# Fitting a helical minibinder to a DUF3558 protein

A binder that covers greasy and charged side chains together must bury the first without stranding the second. That problem arose on a DUF3558 domain-containing protein from Nonomuraea, where strands, loops and a helix presented both kinds to a 75-residue minibinder. Every structure and binding verdict here came from computation, not measurement.

Target sequence: MTAAPQECELISASAIKIATGFKDYTAVGTKMKRGLFASCSVAEDLSAAGKLGLVIEVFDPSPNDPEDLENTKVFTGGTDLPARLGPGFTMRRKSSEGQTIASVYGWTPDYQRLLTIDIYRGAPGRDSLADATEFFRQLKPVLLDKPK

Starting binder: MSDDFRLFLIEVEDYINEVQEKLPDEFDGPKKIFKVFKLKVKALVKEGGDKSEFYRNKIKRRFNIFKEDIKEEFE

The predicted pose of the binder on its target:
Amino acid sequence: MTAAPQECELISASAIKIATGFKDYTAVGTKMKRGLFASCSVAEDLSAAGKLGLVIEVFDPSPNDPEDLENTKVFTGGTDLPARLGPGFTMRRKSSEGQTIASVYGWTPDYQRLLTIDIYRGAPGRDSLADATEFFRQLKPVLLDKPK
Amino acid sequence: MSDDFRLFLIEVEDYINEVQEKLPDEFDGPKKIFKVFKLKVKALVKEGGDKSEFYRNKIKRRFNIFKEDIKEEFE
Repeated sequence: MTAAPQECELISASAIKIATGFKDYTAVGTKMKRGLFASCSVAEDLSAAGKLGLVIEVFDPSPNDPEDLENTKVFTGGTDLPARLGPGFTMRRKSSEGQTIASVYGWTPDYQRLLTIDIYRGAPGRDSLADATEFFRQLKPVLLDKPK
Repeated sequence: MSDDFRLFLIEVEDYINEVQEKLPDEFDGPKKIFKVFKLKVKALVKEGGDKSEFYRNKIKRRFNIFKEDIKEEFE
């Protein structure tokens, strides 16, 4: 039977709406060589005044070495992921406009692949860091742990 | 903003202009990807420079991947 609607061939449309509160949005996906997932970016609209809501990115190889990752965690006051989710951290930060941005960054033990989840605009009443962590938990097996 | 990153942003703009000159007007996919890329850069600027090296590296890596994808379409 027909699966629930998915954006970027992987990301649940209903989960996007719950996390961001967007009723209407544009999702833009990109792929790496050989068709592997690279990113899914969700914005309410793509105009110059538009705002990002959710960004999911995979980097292989990672653009950041272990020192870069640790420095970022320290500078942002980030918190390590629970051990069951592997190496990574969560953080909250404020935009210049005062919005809280919730982020989860996790990587493979050899530091070669990095998965990042950013929620720039969470729905009212949602804990966006919990939402980003749940996206990471669900996507890790497919996007981070899966062999090339 | 460092001089190295300023030079990188000029390179990005030059490449975007070059690609846009070569793409058919109705080719929507790369235009959406460029718009998203611009929104990500705007967000980085609004977050301030204290985290810039980490985010700069993410942006540079994503830009290099995009360049490779475009080259494959024209080769």

The binder's helix 2 lay across target V28, L46 and L52, while helix 3 met target F59, M91 and Y105. Each mutant was built from, and compared with, the current lead, initially this starting design. All substitutions were in the binder.

## Mutant 1

With I33L, K46R, D69S and E72F, the target was predicted to be held far more weakly. No reliable pose emerged. Binder K46 had hydrogen-bonded to target S96 and paired with E97, but its replacement could not be singled out for blame.

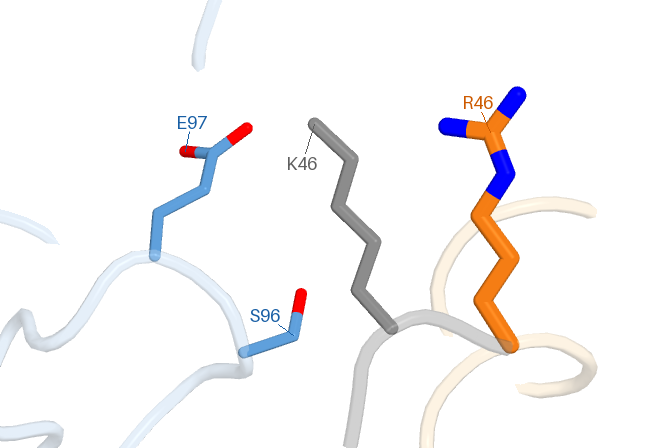
K46R laid onto the earlier pose near target S96 and E97, with the old side chain gray, the new orange and target residues blue. Dashes in these pictures mark polar contacts in a single prediction; the discussion ignores those that don't recur across predictions.

## Mutant 2

For K46D, S52V, Y55W and I65R, predicted binding was up, and this mutant became the current lead. Binder W55 gave up tyrosine's hydrogen bonds to target R93 and Y105, but its broader ring covered T72 and T76 as well as M91 and R93. R65 reached target A38, F59 and the V58 backbone, where isoleucine had made no lasting contact. D46 bonded to target S96, while V52 made no steady contact. The added coverage plausibly helped.

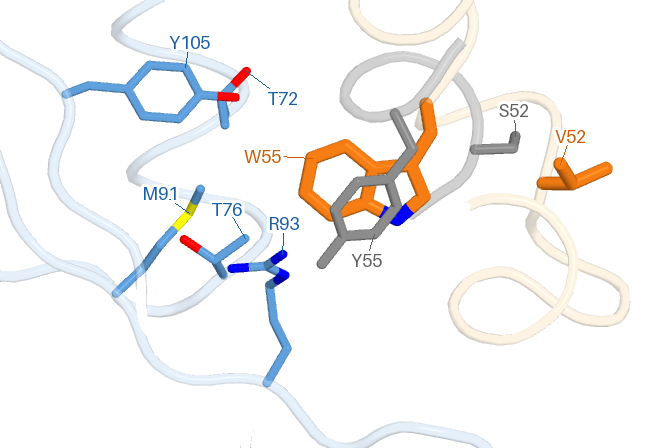
Y55W and S52V near target T72, T76, M91 and R93, with the old binder laid onto the new pose.

## Mutant 3

Next to the current lead, the I33V, L39V and F54W mutant bound far worse in the model. Both valines kept their predecessors' partners, but W54 retained only target F75, losing N71 and T72. Hydrogen bonds to target A48 and S96 also vanished, suggesting a wider disturbance.

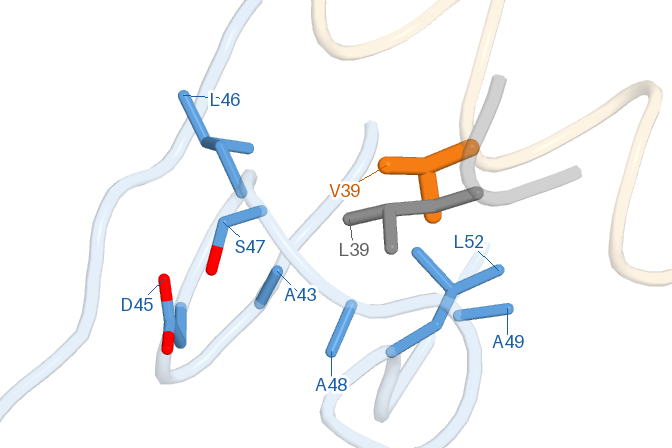
L39V beside target L46, A49 and L52.

## Mutant 4

Together, L39R, D46E, K58T and E72R seemed to hurt predicted binding severely. The complex could not be modelled dependably. Binder L39 had nestled against target L46 and L52, where a charge would probably be costly, and threonine could not preserve K58's salt bridge to target D118.

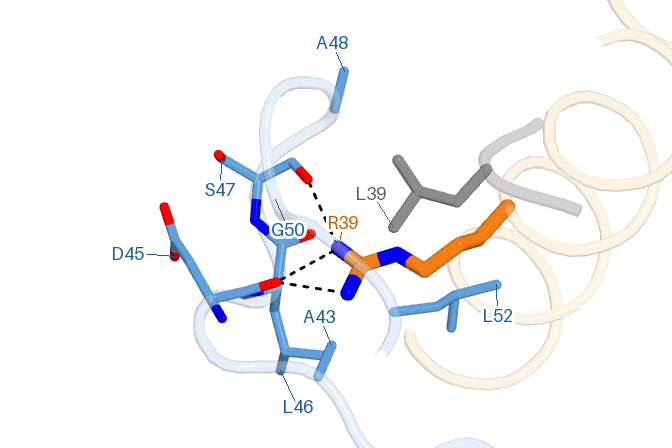
L39R near target L46 and L52.

## Mutant 5

With A43Y, W55E and K58N in place, the binder was predicted to underperform the current lead. The pose shifted. Binder Y43 gained a backbone hydrogen bond to target L52 and E55 paired with R93, but tryptophan's broad coverage and the D118 salt bridge were gone. The new polar contacts apparently did not compensate.

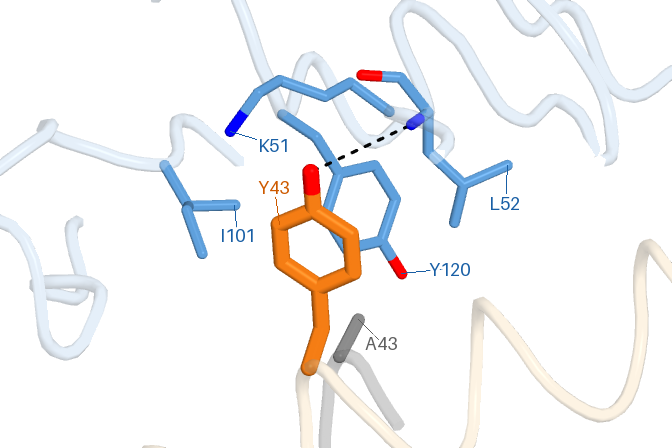
A43Y beside target L52 and Y120.

## Mutant 6

The binder with K35W, A43F and R62K fell short of the current lead in predicted binding. The rings added contacts with target S47 and L52, respectively. Binder K62 kept arginine's salt bridge to target E57 but lost D118 and Y120, and bonds to A48 and S96 disappeared. Extra bulk did not guarantee a better fit.

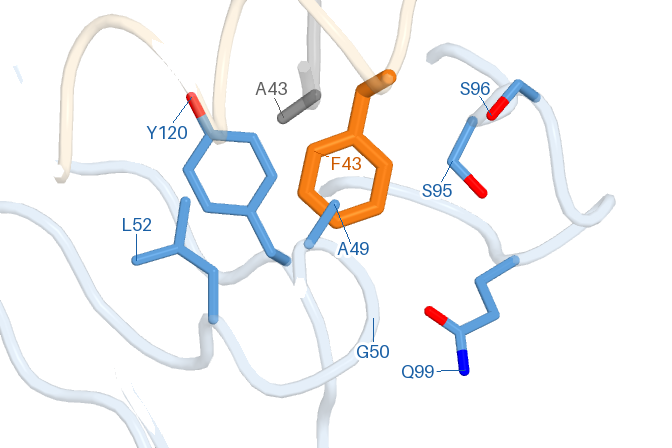
A43F beside target L52 and Y120.

## Mutant 7

Introducing E47M, R61K and R65F was expected to loosen the hold on the target. Binder M47 still touched target R93 and I101 but could not form a salt bridge. K61 lost hydrogen bonds to target N64 and Y105, and F65 lost the bond to the V58 backbone. These combined polar losses probably mattered.

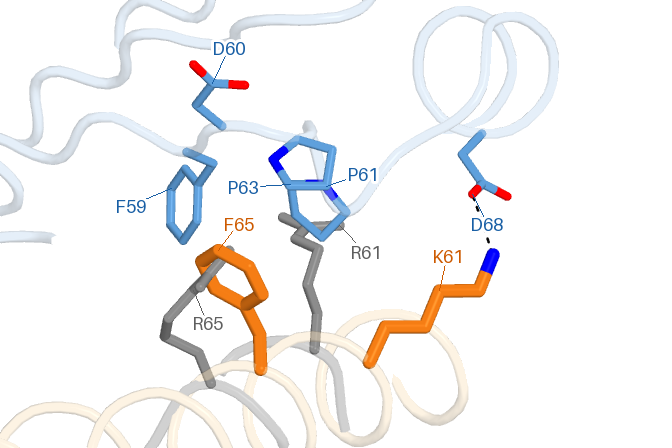
R61K and R65F near target F59, D60 and P63, with the old binder laid onto the new pose.

## Mutant 8

For E47D alone, predicted binding was down. Aspartate kept the charge but was one methylene shorter. It lost both the salt bridge and the packing with target R93, contacting S95 and the S96 backbone instead, while I101 remained a partner. Reach seemed to matter more than charge alone.

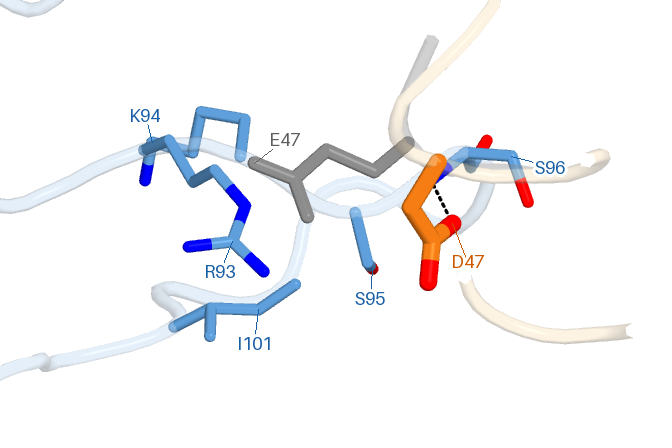
E47D among target R93, S95, S96 and I101.

## Mutant 9

Against the current lead, the K35R, L39F, K42F and F54Q mutant was computed to bind far worse. Binder R35 added a bond to the target L46 backbone, and F39 touched more of that region. However, F42 lost lysine's bond to the target A48 backbone, and Q54 kept only F75. Losing the lysine's hydrogen-bond donor may have contributed.

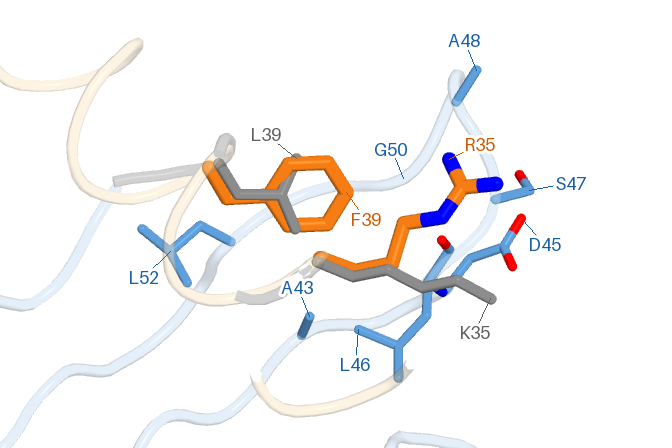
L39F and K35R near target L46, G50 and L52.

## Mutant 10

The L39K, E47L and F54Y combination appeared very damaging to predicted binding. No trustworthy pose was found. As in mutant 4, a charge replaced the leucine facing target L46 and L52, a plausible but unisolated cause.

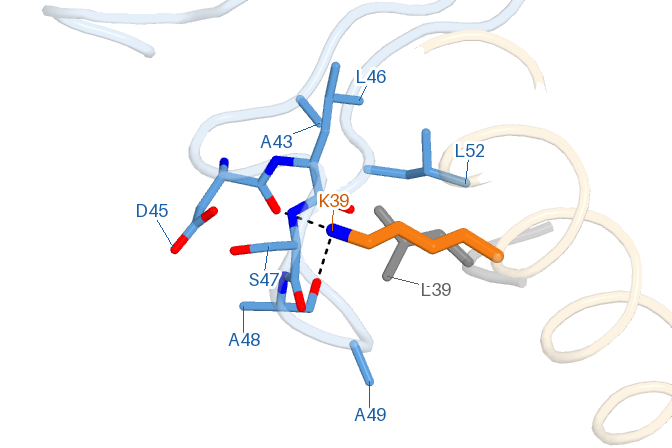
L39K near target L46 and L52.

## Mutant 11

With F54G in place, the binder was predicted to outbind the current lead, and it took over that role. Phenylalanine had rested against target N71, T72 and F75. Glycine instead made a backbone hydrogen bond to target N64, while binder V52 now reached T72. Removing the ring may have let the binder settle closer.

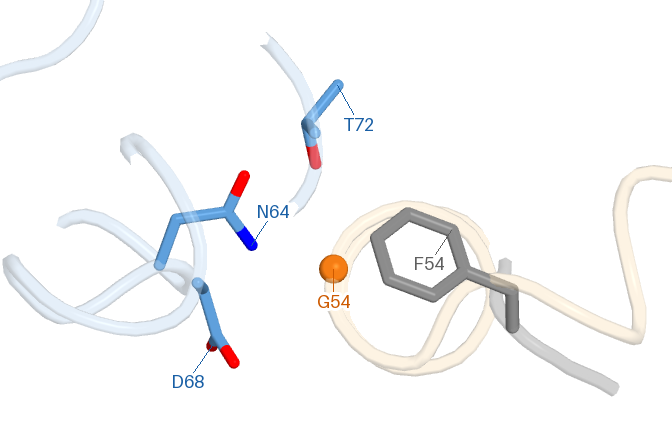
F54G near target N64, D68 and T72, with the old binder laid onto the new pose.

## Mutant 12

The binder with N57K, K58I and R61V surpassed the current lead in predicted binding, and all three were carried forward. Binder K57 turned a hydrogen bond with target D68 into a salt bridge. I58 surrendered the D118 salt bridge and lay against target F59, N64 and Y105, while V61 kept F59 and P63. Compact nonpolar groups plausibly suited this ring-rich patch, though no substitution was tested alone.

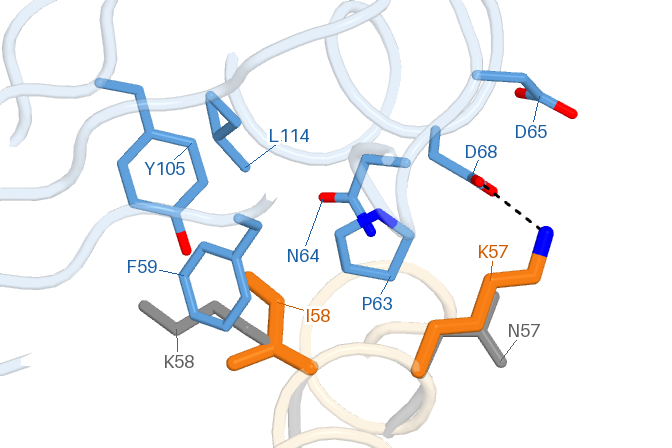
K58I and N57K near target F59, N64, D68 and Y105.

## Mutant 13

Adopting K32R, A43L, V52N and R65H was predicted to weaken the hold greatly. Binder R32 lost target T26 and V28. H65 merely grazed target A38, abandoning arginine's links to E57, V58 and F59. L43's closer contact with target L52 and Y120, and N52's bond to T72, apparently could not offset this.

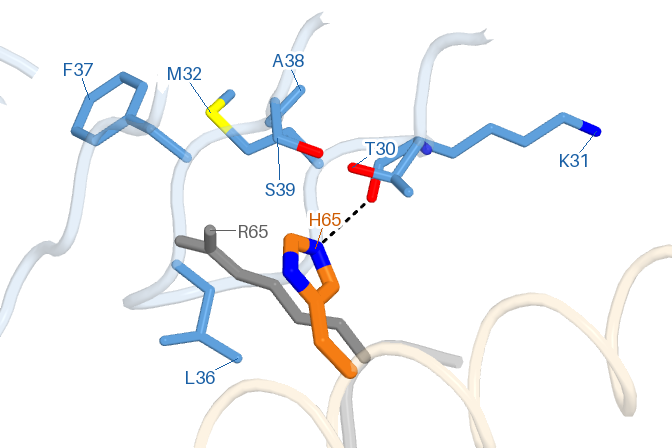
R65H near target T30, A38 and S39.

## Mutant 14

For K22M, predicted binding was essentially flat, and the current lead stayed. Neither side chain at this helix 1 position made lasting contact with the target.

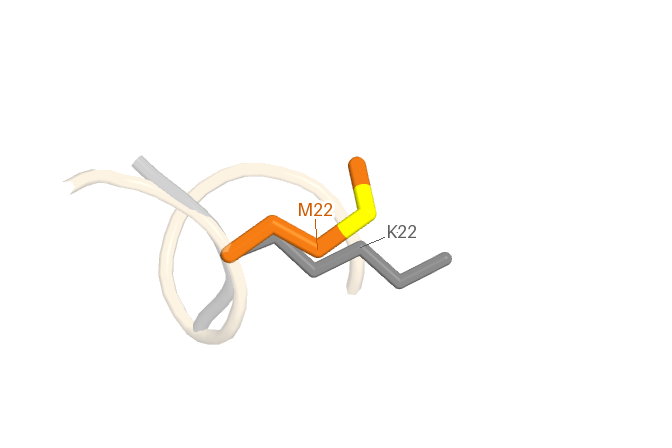
K22M, with no target residue close enough to draw.

## Mutant 15

The E47L, G54L and I58L mutant bound about as well as the current lead in the model, and was not adopted. Binder L47 replaced the salt bridge with packing against target M91 and R93 and a backbone bond to R93. L54 traded target N64 for F75, and L58 kept isoleucine's partners while adding P63. Gains and losses may have cancelled.

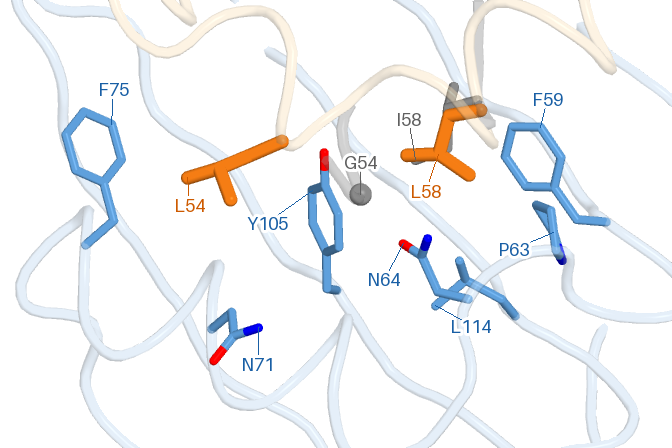
I58L and G54L near target F59, N64, F75 and Y105.

## Mutant 16

The F37L substitution seemed to hurt predicted binding. Phenylalanine had made no steady target contact, and leucine only brushed target V28 and T30. The contacts offered little explanation, although the ring may have supported the binder's own fold.

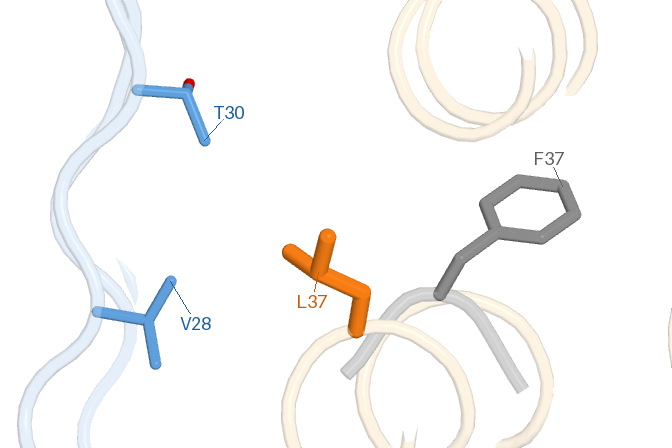
F37L near target V28 and T30.

## Mutant 17

With K32L, V36N and W55N in place, the binder fell far below the current lead in predicted binding. Binder L32 lost target T26 and V28, and N36 lost S41. N55 only skimmed the site where tryptophan had covered target T72, T76, M91 and R93 and bonded to Y105. Both helices thus seemed to lose their footing.

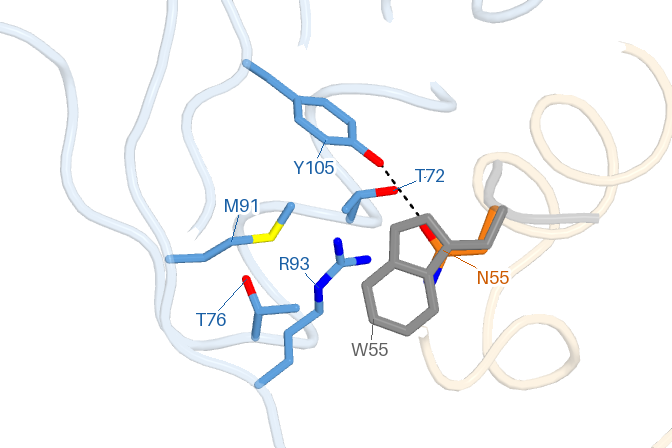
W55N near target T72, T76, M91, R93 and Y105.

## Mutant 18

The binder with A43S, D46N and R62K roughly matched the current lead in predicted binding, and was not kept. Binder S43 remained peripheral, N46 held target S96 through its backbone, and K62 preserved the salt bridge to target E57. The main partners survived, which probably explained the tolerance.

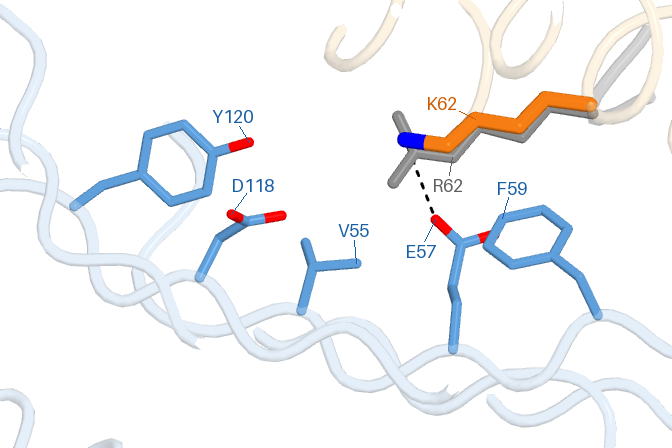
R62K near target E57 and F59.

## What the target asked of a binder

Mutant 12 was the best design, predicted to bind far better than the start and with a confidently modelled interface. It carried K46D, S52V, F54G, Y55W, N57K, K58I, R61V and I65R.

Final binder: MSDDFRLFLIEVEDYINEVQEKLPDEFDGPKKIFKVFKLKVKALVDEGGDKVEGWRKIIKVRFNRFKEDIKEEFE

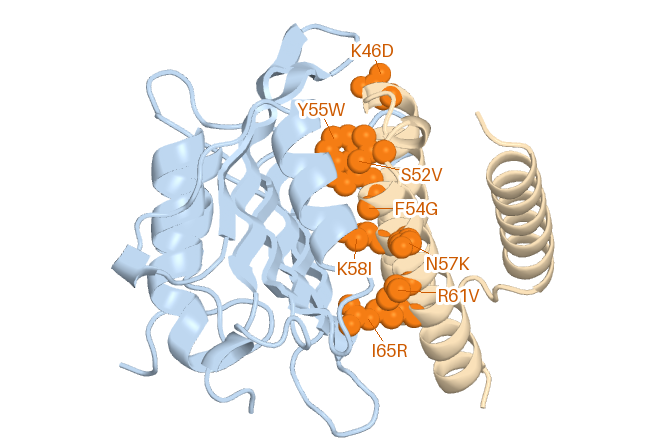
The final complex, with the target pale blue, the binder pale orange and side chains differing from the start as orange spheres.

On helix 2, the predictions favored nonpolar V36 and L39 against target V28, L46 and L52, with lysines at 32, 40 and 42 supplying packing and hydrogen bonds. Binder position 46 suited a short polar residue beside target S96, and 47 needed to reach R93, as glutamate did.

On helix 3, they favored glycine over phenylalanine at 54, a broad tryptophan at 55, and aliphatic residues at 58 and 61 against target F59. Positive charges suited binder position 57, facing target D68, and positions 62 and 65, facing E57.

The predictions argued most directly against shortening binder E47 to aspartate or replacing F37 with leucine. Less certainly, because other substitutions came along, they disfavored charge at 39, bulk at 43, smaller polar residues at 55 and giving up arginine at 65.